# Fitting a minibinder to a cupin surface of arginines and nonpolar patches

This site on an Actinomycetes cupin poses a mixed chemical problem. Positively charged arginines lie among nonpolar and small polar side chains, so a binder must cover greasy surface without leaving buried charges or hydrogen-bonding groups unpaired.

Target sequence: MTDHPAVTQVDALAAELLAEAGTHHSRRASRTLVTGTSQRATLIALSEGAELAEHDSPPAATLFVVTGTVRLHTHDDGAILAAGQLTSVPSERHGLIALTDAAVLLTVALR

Starting 76-residue minibinder: SNQDVVRILQKLLKIYSGDPEAVAVIKKLIKMAKESKDEPEVLAEKVMKRLEDLPDPKFAIIAIQLFVAYMKIADQ

All structures and mutation effects here are inferred from computer predictions, not measured.

The starting binder meets the target with helix 3, helix 4 and the loop between them. Each variant is compared with the parent sequence, meaning the best design so far, and mutations always refer to the binder.

## Asp56→Leu

Q: Loop residue Asp56 forms a salt bridge with target Arg28. How does leucine fare in its place?

A: The variant ranks lower and cannot be placed reliably on the target. Losing the charge pair is a likely cause.

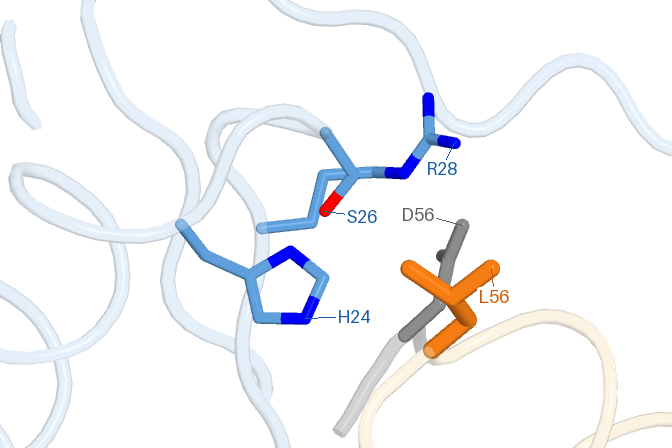
Asp56→Leu near target His24, Ser26 and Arg28, with the old side chain gray, the new one orange and target residues blue. Each close-up shows one of several predicted models, with close polar atoms joined by dashes; the text follows the consensus of the predictions, so the two can differ.

## Glu41→Asn and Pro55→Gly

Q: Glu41 in helix 3 has no lasting target contact, while loop residue Pro55 grazes target His24, Arg28, Ala29 and Ser30. What happens when both change?

A: Predicted binding is far better, and this becomes the parent sequence. Gly55 makes a backbone-to-backbone hydrogen bond with target Ser30, and binder Pro57 gains contact with target Leu52. Asn41 remains unengaged. Replacing proline frees a backbone NH, a plausible explanation, although neither mutation is tested alone.

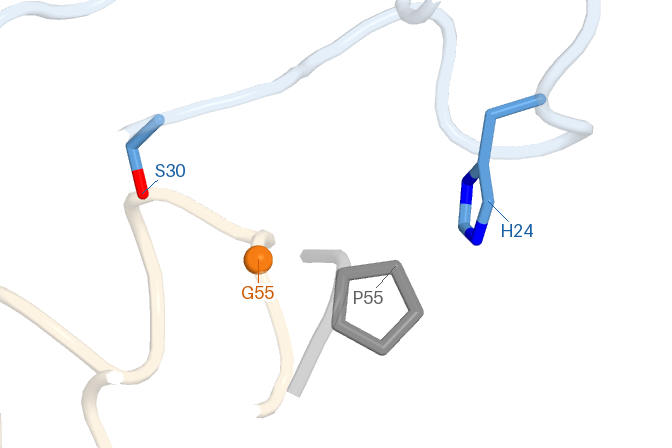
Pro55→Gly beside target His24 and Ser30.

## Ile64→Asp

Q: Ile64 in helix 4 rests against target Val108. What does aspartate do here?

A: It scores far below the parent sequence. The binder shifts, Asp64 pairs with target Arg28, and binder Met48 and Phe67 lose contact with target Arg40 and Leu110, respectively. In this background, the new charge seems to favor a different placement.

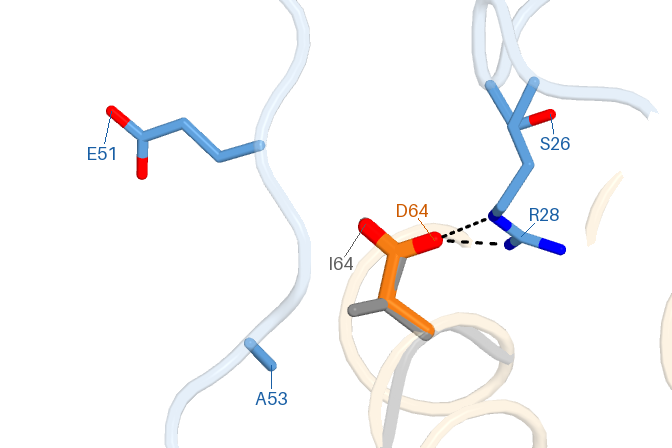
Ile64→Asp with target Ser26, Arg28, Glu51 and Ala53, the old binder overlaid on the new pose.

## Lys58→Asp

Q: Lys58 in helix 4 lies near target Arg28, another positive charge. What follows from reversing the binder's charge?

A: The variant ranks far lower. Asp58 pairs with target Arg28 and hydrogen-bonds to target His55, but packing rearranges: binder Ile61 leaves target Leu52, and binder Met71 trades target Leu110 for Arg111. The added polar contacts may not repay that disruption.

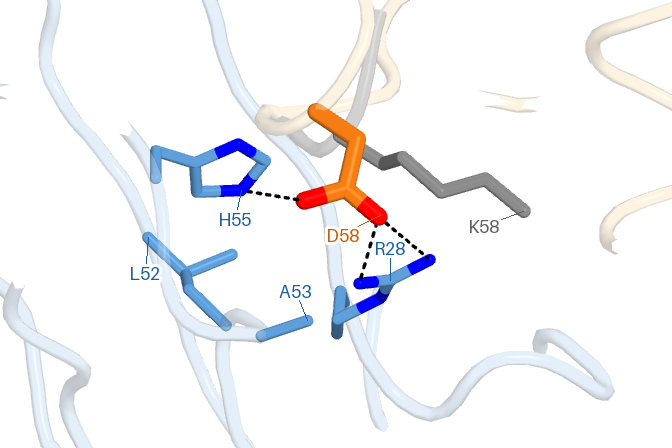
Lys58→Asp among target Arg28, Leu52, Ala53 and His55.

## Lys58→Glu, Ala60→Tyr and Phe67→Glu

Q: In helix 4, Lys58 neighbors target Arg28, Ala60 brushes target Ser30 and Thr42, and Phe67 covers target Thr37 through Arg40 and Leu110. How do the three mutations fare together?

A: Binding is predicted to be far worse, with no dependable placement. Added negative charge or crowding at position 60 could contribute, but their effects cannot be separated.

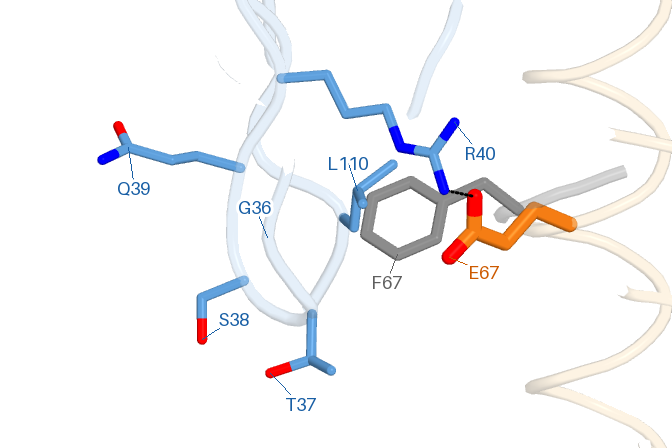
Phe67→Glu with target Gly36 through Arg40 and Leu110.

## Phe67→Gly

Q: Phe67 lies against target Thr37, Ser38, Gln39, Arg40 and Leu110. What if its side chain is removed?

A: The variant ranks higher and becomes the parent sequence. Gly67 only skims target Leu110, while binder Ile64 now reaches target Arg40. Despite its contacts, the ring may have hindered the fit of helix 4.

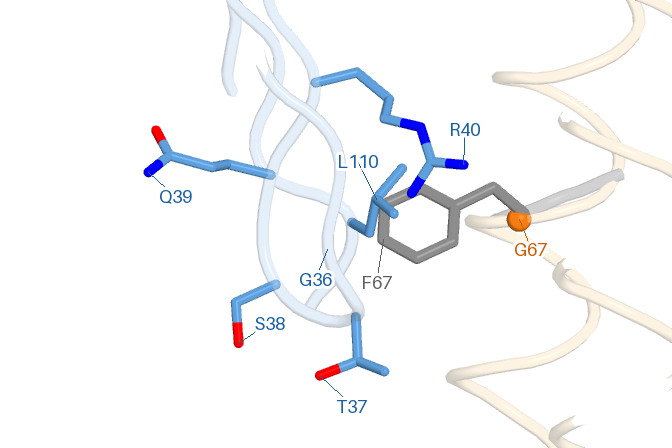
Phe67→Gly with target Gly36 through Arg40 and Leu110.

## Glu35→Lys, Glu52→Asp and Val68→Pro

Q: Glu35 in helix 2 has no stable target contact, Glu52 in helix 3 touches target Thr32 and pairs with target Arg40, and Val68 in helix 4 meets target Pro59 and Leu110. Where does this combination rank?

A: It falls far below the parent sequence. Lys35 stays unengaged, and Asp52 keeps both partners while adding a hydrogen bond to target Thr32. Pro68 loses target Leu110, and binder Glu45, Met48 and Ile64 all lose target Arg40. Proline distorting helix 4 is a likely, though unisolated, cause.

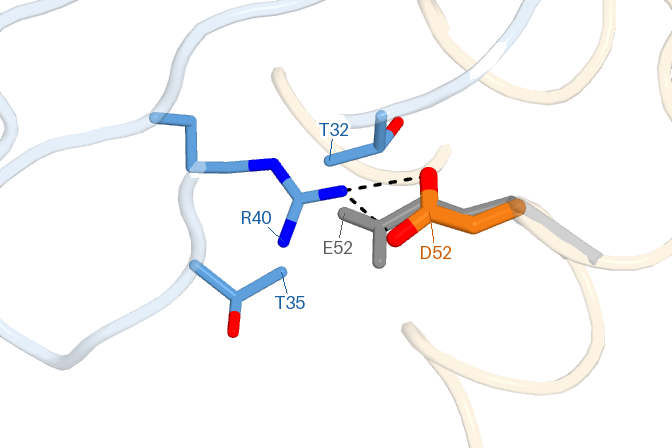
Glu52→Asp near target Thr32, Thr35 and Arg40.

## Pro57→Val

Q: Pro57 begins helix 4, nestled against target Arg28, Ala29, Ser30, Ile44 and Leu52. How does valine compare?

A: It is predicted to bind far worse. Val57 makes a backbone hydrogen bond to target Ser30 and keeps most contacts, but loses target Ala29. Proline's compact ring probably supplies a shape and rigidity that valine lacks.

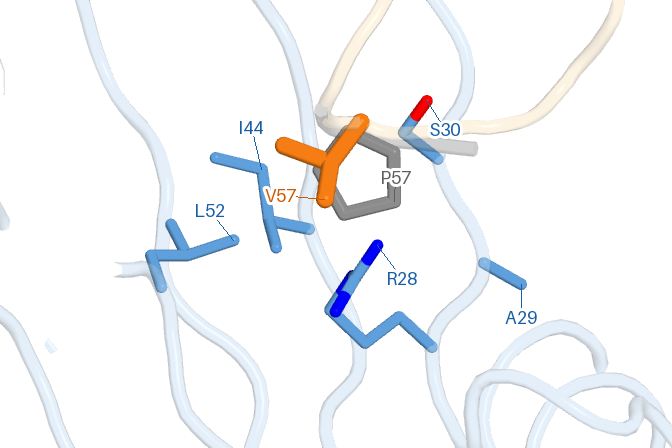
Pro57→Val against target Arg28, Ala29, Ser30, Ile44 and Leu52.

## Asp56→Ile and Ile64→Val

Q: Asp56 pairs with target Arg28, and Ile64 contacts target Arg40, Pro58 and Val108. What comes of changing both?

A: The variant ranks lower. Ile56 touches target His24 and makes a backbone hydrogen bond to target Ser30, but the salt bridge is gone. Val64 no longer reaches target Pro58. Either loss could matter.

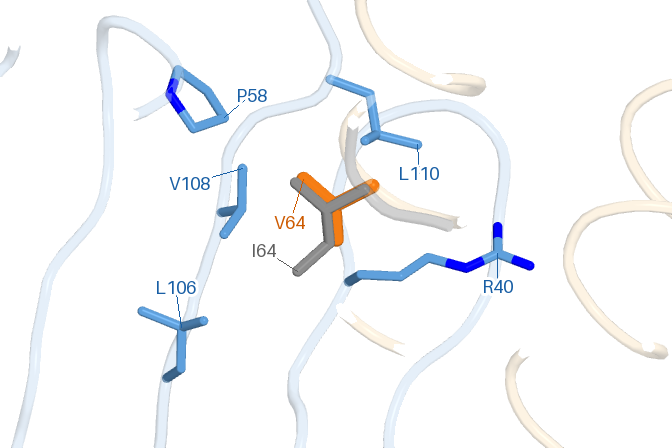
Ile64→Val among target Arg40, Pro58, Leu106, Val108 and Leu110.

## Asp56→Ser

Q: How does a small, neutral, polar residue fare where Asp56 pairs with target Arg28?

A: Serine scores below the parent sequence. Its backbone hydrogen bond to target Ser30 apparently cannot replace the salt bridge, suggesting that polarity alone is insufficient.

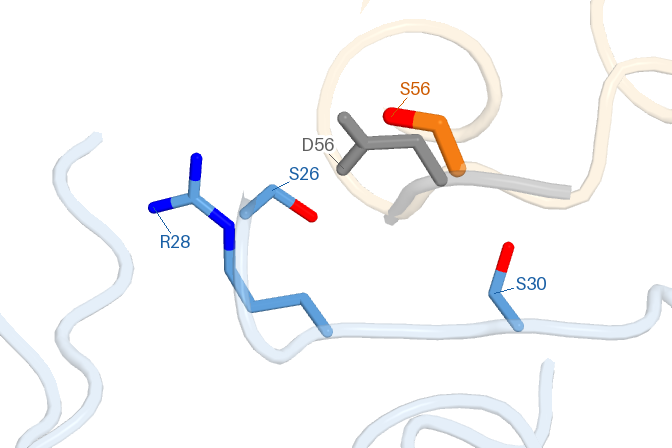
Asp56→Ser near target Ser26, Arg28 and Ser30.

## Pro57→Trp, Lys58→Asp and Ile64→Val

Q: Pro57 sits against target Arg28 through Ser30, Ile44 and Leu52, Lys58 is near target Arg28, and Ile64 meets target Arg40, Pro58 and Val108. What do these mutations do together?

A: Predicted binding is much worse. Trp57 leaves target Arg28 and Ala29 and reaches target Thr42 and Leu106. Asp58 pairs with target Arg28, Val64 loses target Arg40, and binder Ile61 loses target Leu52. The result is consistent with the earlier costs of replacing Pro57 or making position 58 acidic.

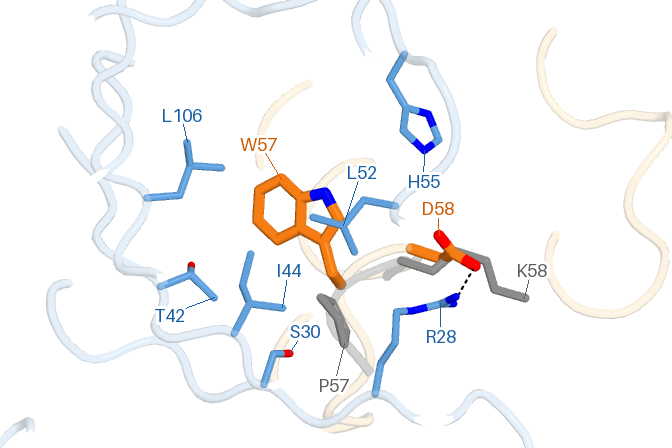
Pro57→Trp and Lys58→Asp with target Arg28, Ser30, Thr42, Ile44, Leu52, His55 and Leu106.

## Lys58→Tyr

Q: What happens when Lys58, close to target Arg28, becomes an uncharged aromatic residue?

A: The ranking is about the same, so the parent sequence stays. Tyr58 makes only glancing contact with target Arg28 and Leu52, suggesting that relieving the like-charge pairing offers little by itself.

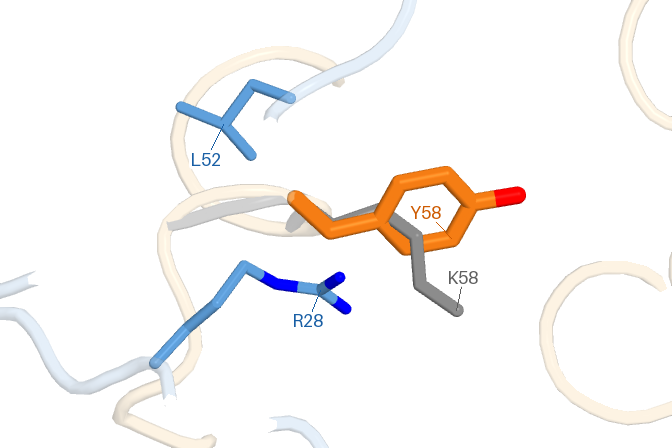
Lys58→Tyr beside target Arg28 and Leu52.

## Glu52→Leu, Ala60→Leu and Ile64→Tyr

Q: Glu52 engages target Thr32 and Arg40, Ala60 grazes target Ser30, Thr32 and Thr42, and Ile64 contacts target Arg40, Pro58 and Val108. How does this bulkier, uncharged set fare?

A: It ranks far lower, and no reliable bound arrangement emerges. Removing an acidic partner for target Arg40 while crowding the interface may be responsible.

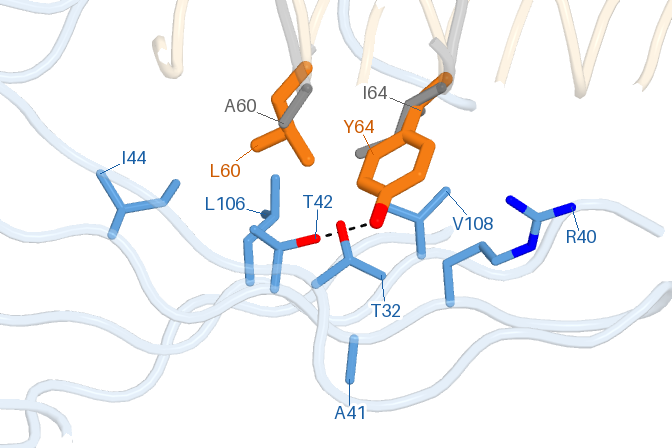
Ile64→Tyr and Ala60→Leu near target Thr32, Arg40, Thr42, Ile44, Leu106 and Val108.

## Gly55→Lys

Q: The backbone of Gly55 hydrogen-bonds to that of target Ser30. What does adding a long side chain do?

A: Predicted binding is essentially unchanged, and glycine is kept. Lys55 makes the same bond, so the backbone seems to matter more than the side chain.

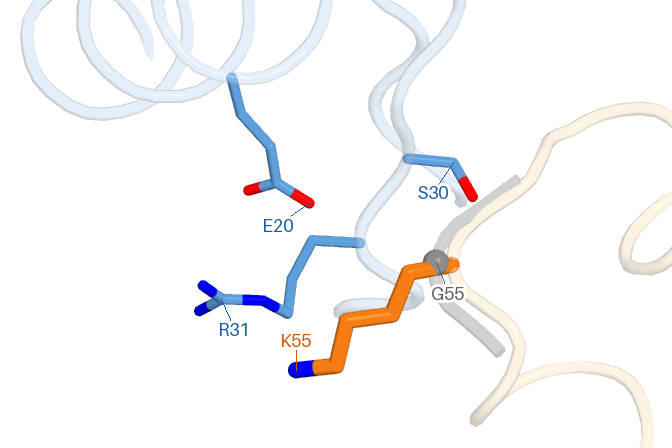
Gly55→Lys near target Glu20, Ser30 and Arg31.

## Glu45→Asp, Lys49→Arg and Glu52→Asp

Q: In helix 3, Glu45 and Glu52 pair with target Arg40, Glu52 also touches target Thr32, and Lys49 has no persistent target partner. What do charge-preserving mutations do?

A: The variant scores about level with the parent sequence and is not carried forward. Asp52 retains its contacts and adds a hydrogen bond to target Thr32, while Asp45 and Arg49 are unengaged. Binder Ile64 and Val68 lose some packing. Gains and losses may cancel, or each may be minor.

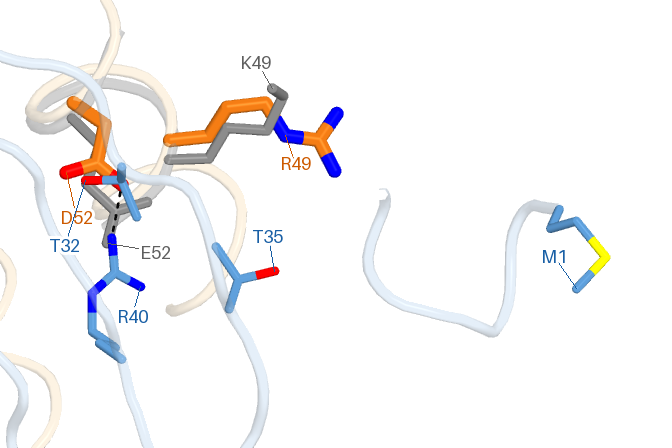
Glu52→Asp and Lys49→Arg with target Met1, Thr32, Thr35 and Arg40.

## Pro57→Met

Q: Pro57 fits against target Arg28, Ala29, Ser30, Ile44 and Leu52. How does a flexible nonpolar side chain compare?

A: Methionine ranks far lower. It makes a backbone hydrogen bond to target Ser30 but loses the packing against target Ala29 and Ser30. Again, hydrophobicity seems no substitute for proline's geometry.

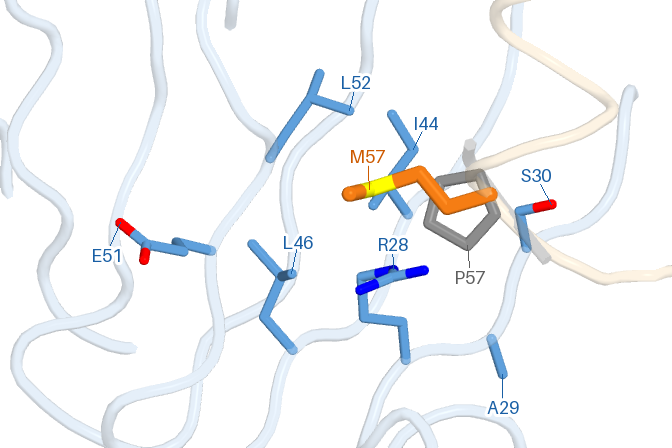
Pro57→Met among target Arg28, Ala29, Ser30, Ile44 and Leu52.

## Glu52→Leu and Asp56→Thr

Q: Glu52 touches target Thr32 and pairs with target Arg40, while Asp56 pairs with target Arg28. What if both become neutral?

A: The variant is predicted to bind far worse, and its position on the target is uncertain. Removing acidic partners from both arginines is the likely reason.

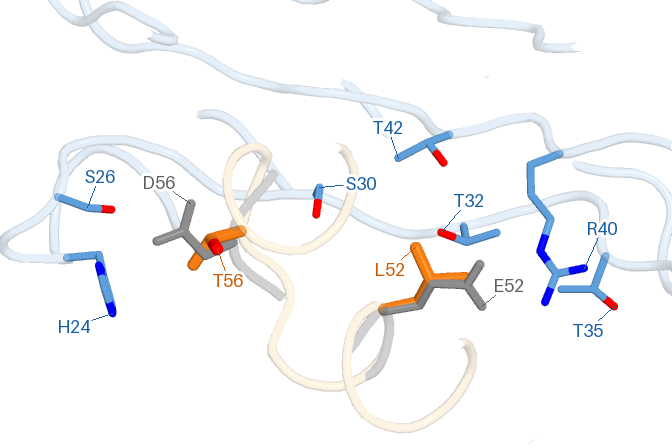
Glu52→Leu and Asp56→Thr overlaid on the earlier design's pose, near target His24, Ser26, Ser30, Thr32 and Arg40.

## Glu52→Asp, Lys58→Met and Ile64→Asp

Q: Glu52 engages target Thr32 and Arg40, Lys58 neighbors target Arg28, and Ile64 rests on target Arg40, Pro58 and Val108. Where does this combination rank?

A: It scores above the parent sequence and replaces it. Asp52 and Asp64 both pair with target Arg40, which binder Glu45 releases. Asp52 also hydrogen-bonds to target Thr32, Asp64 still touches target Val108, and Met58 brushes target Arg28 and Leu52. Binder Gln65 gains a hydrogen bond to the backbone of target Asp56.

Ile64→Asp alone ranked far lower when Phe67 was present. Removing that ring, or the accompanying mutations, may let Asp64 reach target Arg40, but no single mutation can take the credit.

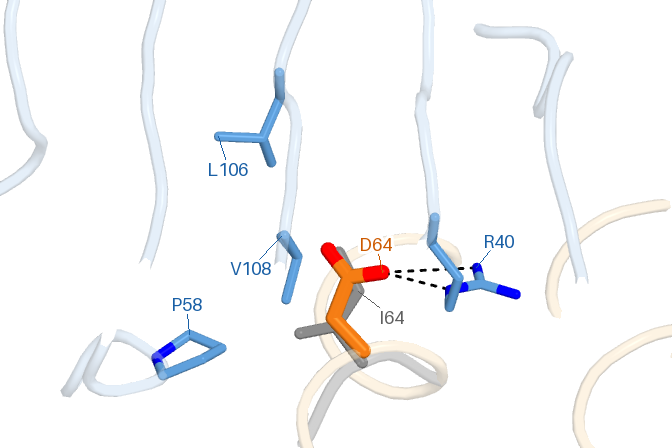
Ile64→Asp among target Arg40, Pro58, Leu106 and Val108.

## Met48→Glu, Asp52→Glu and Asp64→Trp

Q: Met48 in helix 3 lies against target Arg40, while Asp52 and Asp64 pair with that arginine and touch target Thr32 and Val108, respectively. What happens when all three change?

A: The variant ranks far lower. Glu48 and Glu52 both pair with target Arg40, and Trp64 contacts target Pro58, Val108 and Leu110. Binder Gln65 loses its hydrogen bond, and binder Met71 leaves target Thr37. Tryptophan's bulk may displace helix 4, though its effect is not isolated.

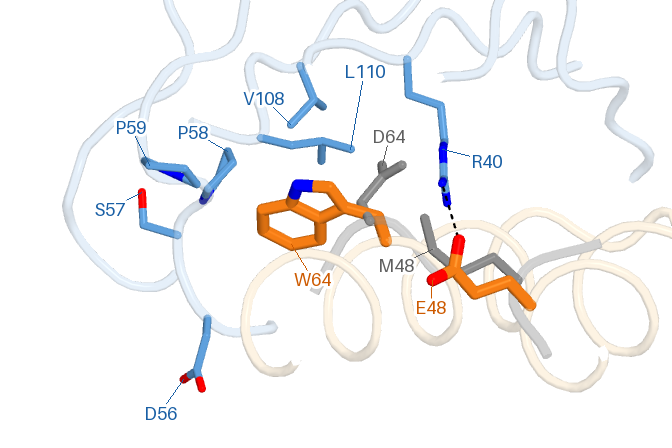
Asp64→Trp and Met48→Glu with target Arg40, Asp56, Pro58, Val108 and Leu110.

## The highest-ranked design

The best design carries Glu41→Asn, Glu52→Asp, Pro55→Gly, Lys58→Met, Ile64→Asp and Phe67→Gly. It ranks far above the start, and its interface is confidently predicted.

Final sequence: SNQDVVRILQKLLKIYSGDPEAVAVIKKLIKMAKESKDEPNVLAEKVMKRLDDLGDPMFAIIADQLGVAYMKIADQ

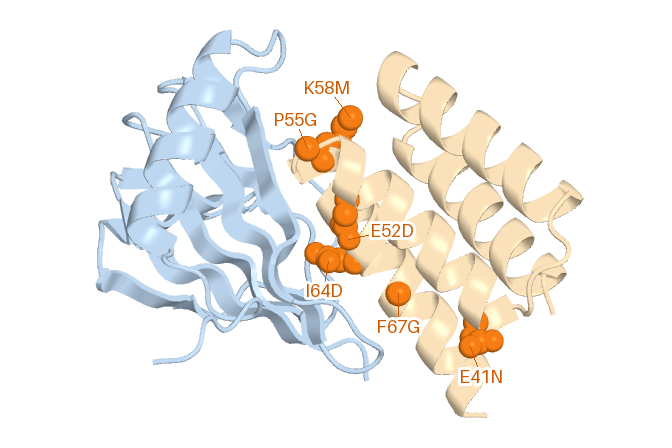
The final complex, with the target pale blue, the binder pale orange and side chains that differ from the start as orange spheres.

## What this target wants

Around the binder's loop, the predictions favor a residue at 55 whose backbone can bond to target Ser30 (glycine or lysine serves), aspartate at 56 facing target Arg28, and proline at 57 against target Ala29, Ile44 and Leu52. Near target Arg40, they favor an acid at binder position 52 and glycine over phenylalanine at 67. Aspartate at 64 is favored in company with Asp52, Met58 and Gly67.

Binder Met48, Ile61, Val68 and Met71 supply nonpolar packing in the final model, while Glu21, Gln65 and Asp75 make polar contacts with target His25, Asp56 and Arg111, respectively. None of these binder positions is tested alone.

The predictions argue against replacing Pro57, neutralizing binder Asp56 or placing an acid at 58. Combinations with leucine at 52, bulky residues at 60 or 64, or proline at 68 also rank far lower. An added salt bridge appears useful only when the surrounding fit accommodates it.